Shaping a helical minibinder for an ascorbate-specific EIIA component

A protein surface that mixes nonpolar and charged side chains poses a double problem: a binder must shield the greasy parts from water without stranding any charge. The target here, the ascorbate-specific PTS system EIIA component from Bacilli, offers such a surface. The structures and binding effects described, however plausible, are predictions and not measurements.

Target sequence: MLSNLLNEKTVRIADGKKLDWKTSIKEASKPLLEDGTILNGYVSSMIDVVEKEGPYINIGPGIALAHAQPNGFVNRVGMALLKTKDSIALTSKDHMINIWFVLAAVDSNSHLESIKELTKLLTDPNNVEKLLSANSVCDLLNVIKNVDLNFAVKRKEDKK

Starting binder: QEKKKRRREEDKERKKHFFKAIPRILAEELRRDEGENSEEVREKIKELMEFLEEMFVEFMSRQ

The binder has two helices and starts without a reliable modelled position on the target. Each round edits the best design so far, the incumbent, and is compared with it.

Round 1 makes L48V/M55R in the second helix, where neither residue has a known partner. Predicted binding is essentially unchanged. The variant cannot be placed reliably either, and the starting design remains the incumbent.

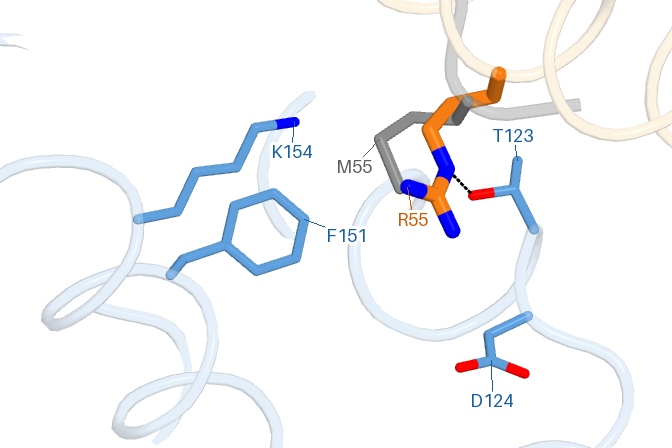
M55R near target T123, D124, F151 and K154, with the old side chain gray, the new one orange and target residues blue. These views use one predicted model apiece and draw its polar contacts as dashes; the text follows the consensus of the predictions, so the two can differ.

Round 2 tries F18S/V41Q, exchanging a nonpolar residue of unknown contacts in each helix for a polar one. Predicted affinity is lower. With no trustworthy complex, the cause stays open.

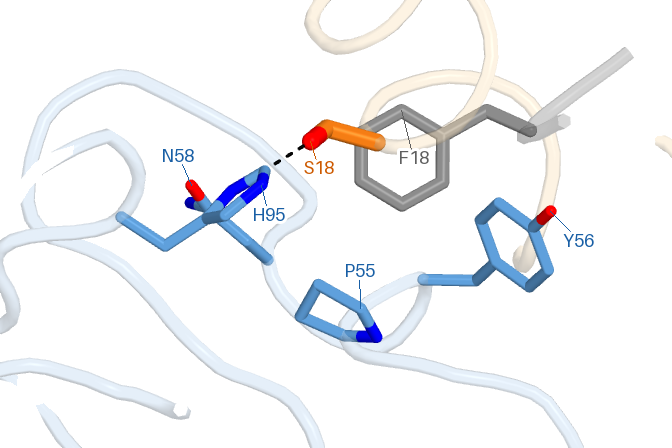
F18S near target P55, Y56, N58 and H95, with the old binder laid onto the new pose.

Round 3 makes R24M/L26R/E29L/E58N, again at positions with no assignable partners. The predicted effect is negative. The placement is still uncertain, so contacts cannot explain it.

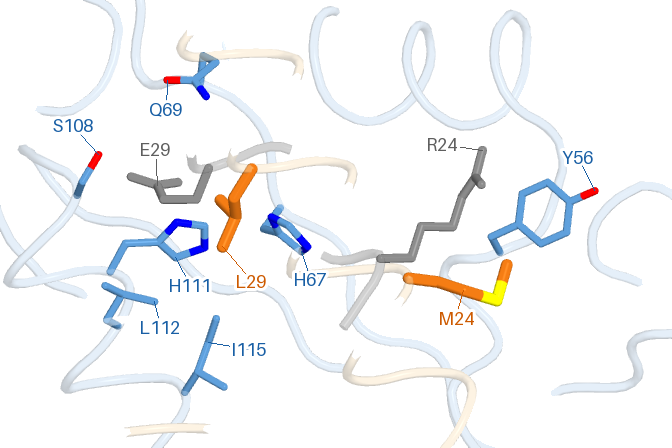
E29L and R24M near target Y56, H67, H111, L112 and I115.

Round 4 applies E10R/H17F/F18V/M55R to the same unplaced design. Predicted affinity increases greatly, and the variant, which now adopts a defined pose, becomes the incumbent. F17 lies against the target loop N58, I59 and G60, while V18 meets target L122. R55 hydrogen-bonds to target T123 and packs against it and F151, despite the like charge of target K154 nearby. R10 has no lasting partner. Nonpolar packing by the first helix plausibly helps fix the pose, but no single replacement can take the credit.

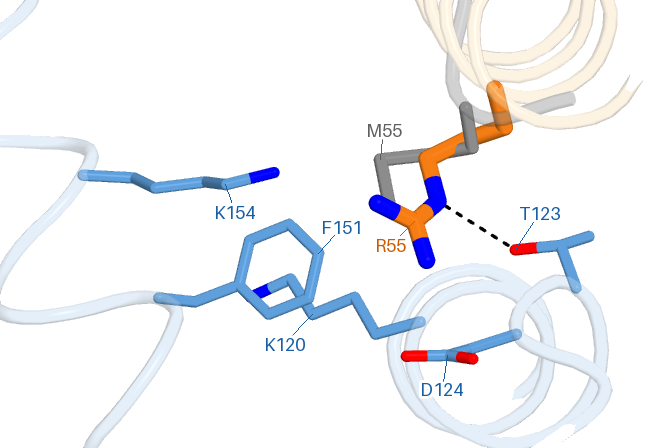
M55R near target K120, T123, D124, F151 and K154.

Round 5 tests F17I/E29A/L48M/R55F. F17 and R55 make the contacts just described, E29 hydrogen-bonds to target S108 and touches L112, and L48 rests on target K116. Predicted binding is sharply reduced, and the defined pose disappears. Removing the ring at 17 and the hydrogen-bonding groups at 29 and 55 may loosen several anchors together.

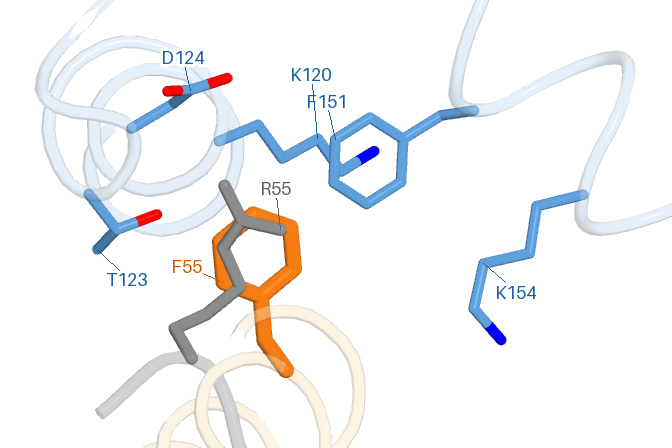
R55F near target K120, T123, D124, F151 and K154.

Round 6 makes one replacement, K15M, at a first-helix lysine that touches target P125. It is expected to enhance affinity greatly and is carried forward. M15 spreads across target T123, D124, P125 and V128. Methionine is flexible like lysine but uncharged, so it can probably settle onto this patch without the cost of pulling a charge out of water. Nearby, binder R7 gains a hydrogen bond to target N126, D11 reaches target P125, and R14 pairs with target E129, although binder R62 loses its salt bridge to target D124.

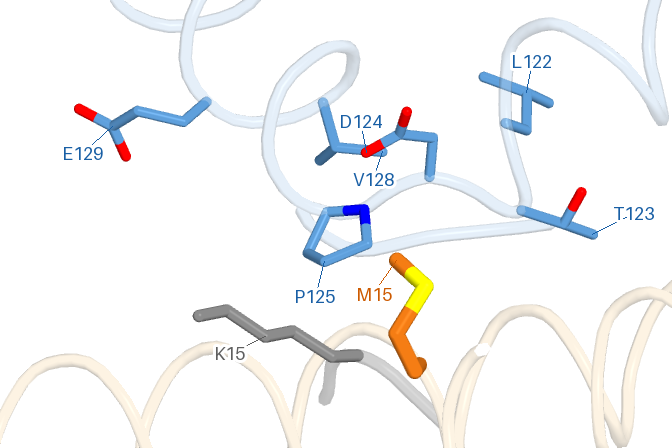
K15M near target L122, T123, D124, P125, V128 and E129.

Round 7 tries M15N/L52N. M15 covers the patch around target P125, whereas L52 only grazes target T119 and T123. Predicted affinity is far lower, with no reliable pose. Short, polar asparagine seems a poor substitute for methionine here, though L52N could also weaken the packing between the binder's helices.

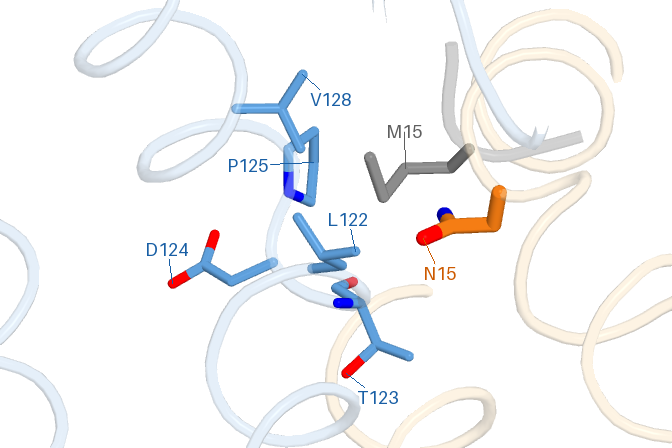
M15N near target L122, T123, D124, P125 and V128.

Round 8 makes R14I/V41S. R14 lies on target P61 and forms a salt bridge with E129, and V41 touches target S108. Predicted binding is about the same, so the incumbent stays. I14 packs against target P61, V128 and E129, S41 hydrogen-bonds to target S108, and M15 loses touch with target V128. The new contacts may simply offset those given up.

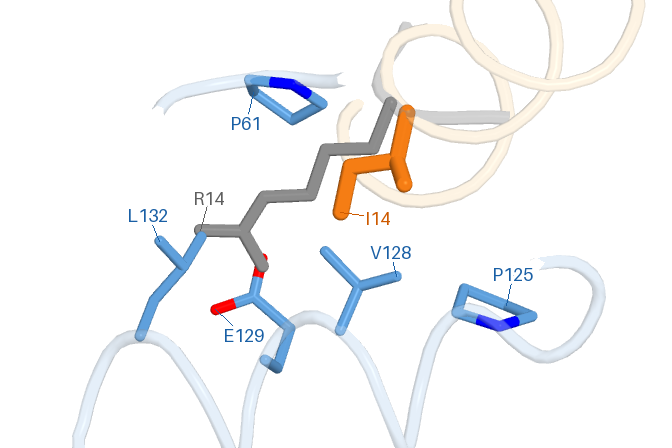
R14I near target P61, P125, V128, E129 and L132.

Round 9 introduces F17H/A21Y/I22S/K44Y. F17 covers the target loop from N58 to P61, A21 touches target I59, and I22 touches target T119. K44 lies along target L112 and E113, pairing with the latter's charge. Predicted affinity decreases steeply, and the binder can no longer be placed. More polar residues at 17 and 22, crowding at 21 and the lost salt bridge are all possible causes.

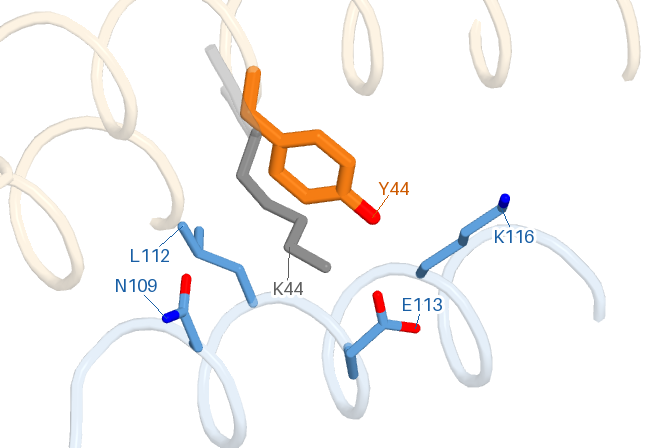
K44Y near target N109, L112, E113 and K116, with the variant laid onto the earlier design's pose.

Round 10 tests D11E/R32K/F51N/F59I. D11 and F59 both touch target P125, R32 pairs with target E53, and F51 lies across target K116, T119, K120 and F151. The set is expected to reduce affinity. E11 keeps its contact, but K32 loses the salt bridge, N51 finds no stable partner, and I59 only brushes the target. Giving up two aromatic faces and a charge pair probably outweighs the packing gained by binder L26 and L52.

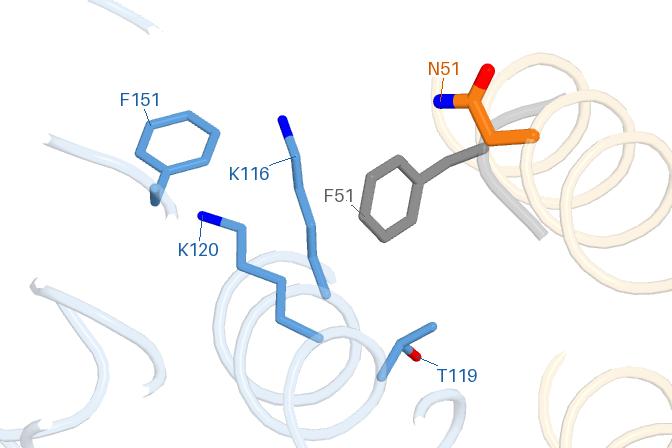
F51N near target K116, T119, K120 and F151.

Round 11 makes D11S/F19Y/F51L/E58M. D11 touches target P125, F19 touches target T123, F51 spans the patch beside target F151, and E58 pairs with target K154. The predicted effect is strongly negative. Y19 adds a hydrogen bond to the backbone of target T123, but S11 hardly reaches the target, L51 retains only target T119, and M58 has no lasting contact. Leucine may be too small to replace the ring, and methionine cannot replace the charge.

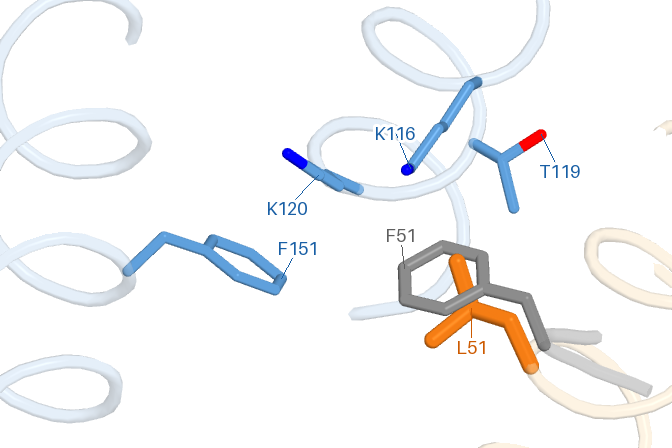
F51L near target K116, T119, K120 and F151.

Round 12 tries F19M/I22K/K44Y/R55D. F19 and R55 rest on target T123, with R55 also on F151, while I22 meets target T119 and K44 pairs with target E113. Predicted binding is greatly reduced, and no dependable pose remains. A charge at the packed position 22 may be costly, as may losing the K44 salt bridge. Any benefit from an acid near target K154 is hidden among these changes.

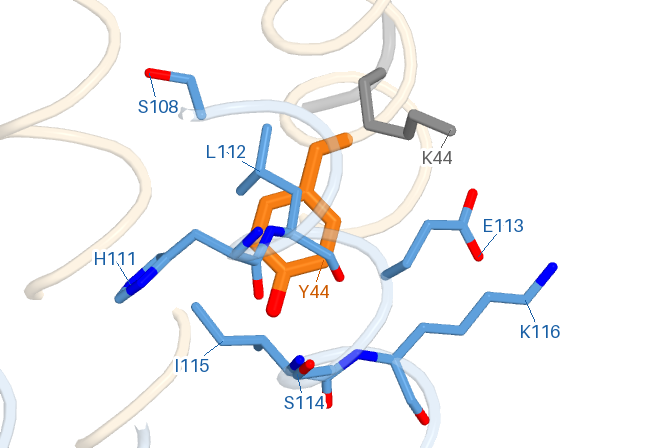
K44Y near target L112, E113, I115 and K116, with the variant laid onto the earlier design's pose.

Round 13 makes D11H/R14Q, where D11 touches target P125 and R14 engages target P61 and E129. Predicted affinity barely moves, and the incumbent is retained. H11 and Q14 keep the proline contacts, while binder R7 takes over the pairing with target E129. Neighbouring arginines can apparently stand in for one another.

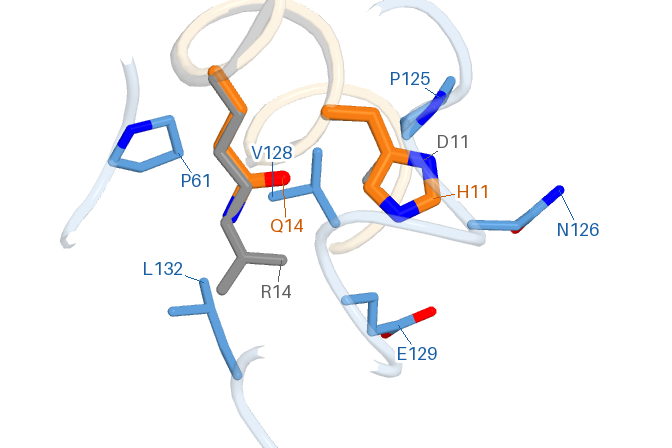
R14Q and D11H near target P61, P125, N126 and E129.

Round 14 tests E13R/F56Y, one position in each helix, neither in steady contact with the target. Predicted binding is improved, and this variant becomes the incumbent. The new side chains make no steady contact either, though binder L26 now packs against target I115. The contacts do not really explain the gain, which may come indirectly from how the helices sit.

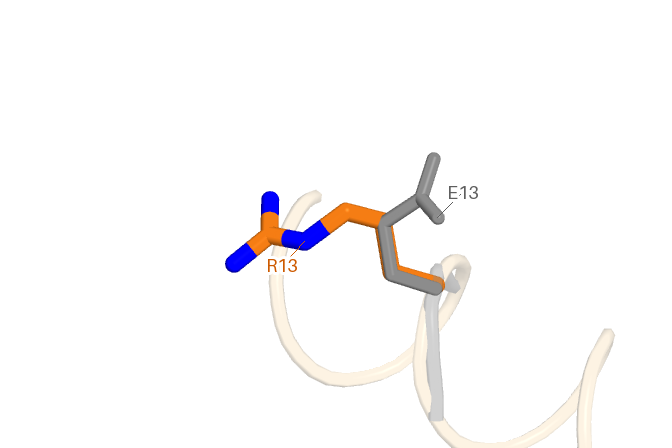
E13R, with no target residue close enough to be drawn.

Round 15 makes R14I/L48V. R14 still engages target P61 and E129, and L48 lies against target L112, I115 and K116. Predicted affinity is lower. I14 touches target P61 and V128, while V48 keeps only target K116, and a new salt bridge from binder E47 to that lysine does not make up the difference. Since R14I was tolerated alongside V41S, valine's shorter reach is the likelier cause. L48V did appear without penalty in round 1, but that design had no defined interface to lose.

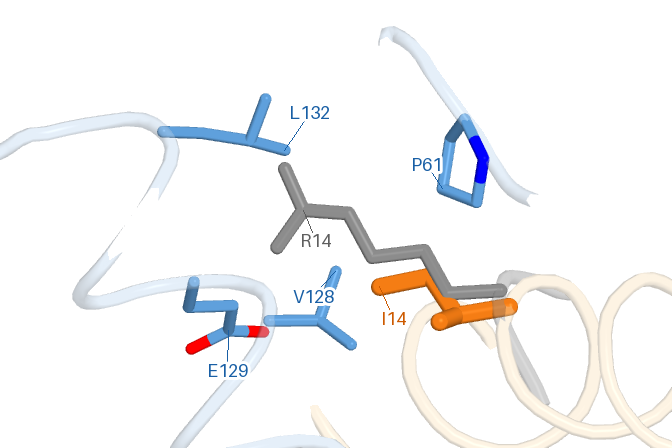
R14I near target P61, V128, E129 and L132.

Round 16 introduces R14H/I25L/F51Y/E58L. R14 and E58 pair with target E129 and K154 respectively, I25 rests on target I59, and F51 covers its patch around target T119. Predicted affinity decreases markedly. H14 gains packing and a hydrogen bond to the backbone of target L122, but both salt bridges go. L25 only skims the target, Y51 loses target K116 and K120, and M15 slips off target D124 and V128. The local gains at 14 apparently cannot pay for these scattered losses.

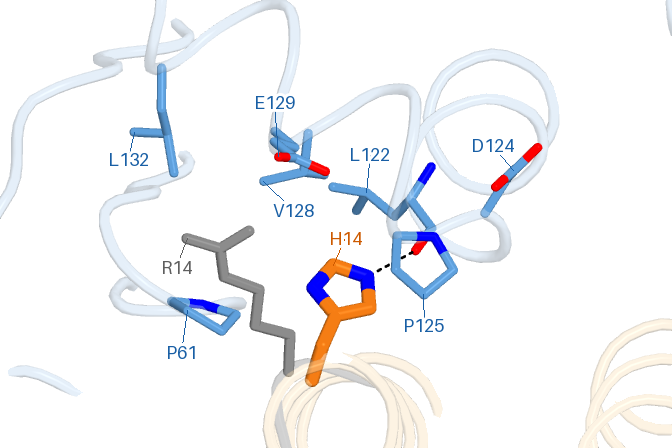
R14H near target P61, L122, P125, V128 and E129.

Round 17 makes F59A alone, near the end of the second helix, where the ring packs against target P125. Predicted binding is reduced. A59 merely grazes target T123, and distant contacts from binder I25, L26 and E29 also vanish. The ring may therefore steady the whole binder as well as covering the proline.

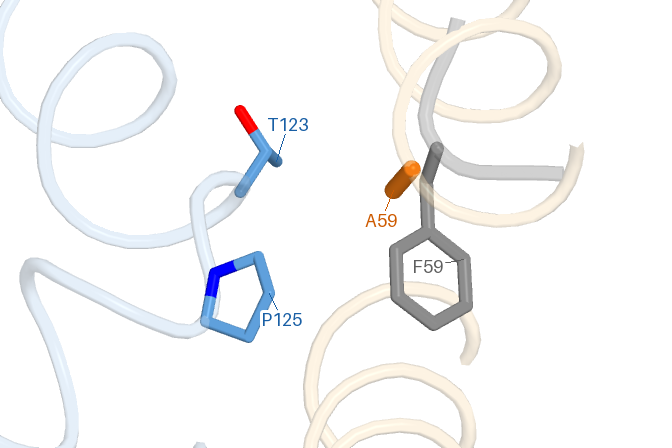
F59A near target T123 and P125.

Round 18 makes R10Y, at an arginine that in this incumbent forms a salt bridge with target E129. The replacement is expected to reduce affinity greatly. Y10 finds no lasting partner, and binder M15, I25 and L26 each lose some packing. A positive charge here probably helps hold the first helix in register, which neutral tyrosine, or the original glutamate, would do less well.

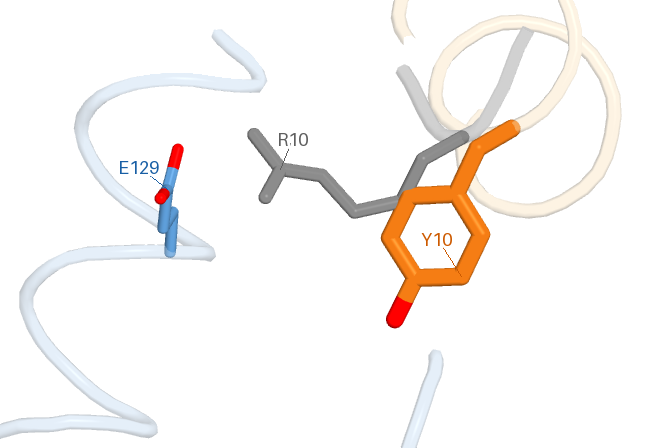
R10Y near target E129.

Round 19 tries E28K, at a first-helix glutamate with no steady target contact. Predicted binding is essentially unchanged, and the replacement is not kept. K28 pairs with target E53 and packs against Y56, and binder I25 and R32 gain contacts too. An exposed salt bridge competes with water, which may be why a busier interface brings no predicted gain.

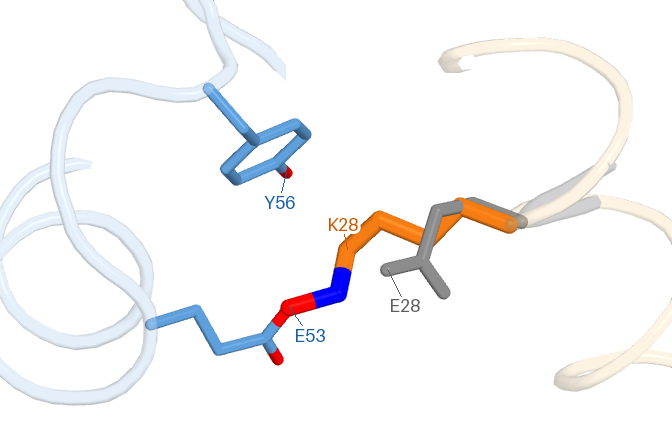
E28K near target E53 and Y56.

The best design overall is that of round 14. It carries E10R/E13R/K15M/H17F/F18V/M55R/F56Y, has a confidently modelled interface, and has far higher predicted affinity than the start.

Final binder: QEKKKRRRERDKRRMKFVFKAIPRILAEELRRDEGENSEEVREKIKELMEFLEERYVEFMSRQ

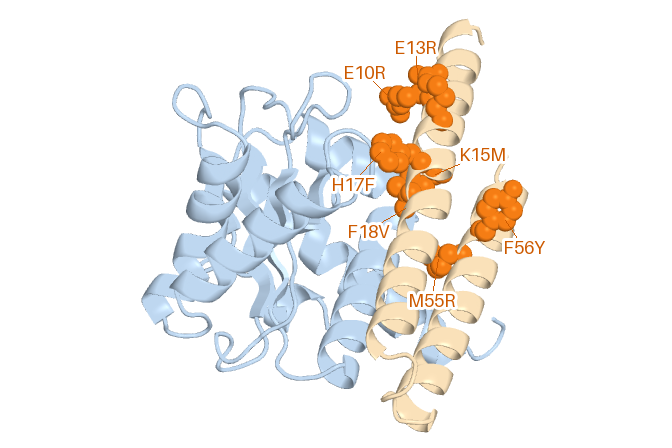
The final complex, with the target pale blue, the binder pale orange and the side chains that differ from the start as orange spheres.

The predictions favor a binder with a continuous nonpolar face and matching charges around its edge. Single replacements give the firmest guidance: flexible, uncharged methionine at binder position 15 over target P125 and V128, arginine at 10 facing target E129, and a large ring at 59 against target P125.

Grouped replacements suggest the rest. They favor phenylalanine at binder 17 on the target's N58 to P61 loop and at 51 between target K116, T119, K120 and F151. Aliphatic residues suit binder 18, 22, 25 and 48, with leucine's reach preferred at 48. At the rim, binder R32, K44 and E58 complement target E53, E113 and K154, while R55 lies on target T123 and F151. Binder positions 11, 14, 28 and 41 appear more tolerant.

The predictions argue against shrinking the packed side chains, making them polar or charged, or stripping several rim charges at once. They also give little reason to add an exposed contact for its own sake.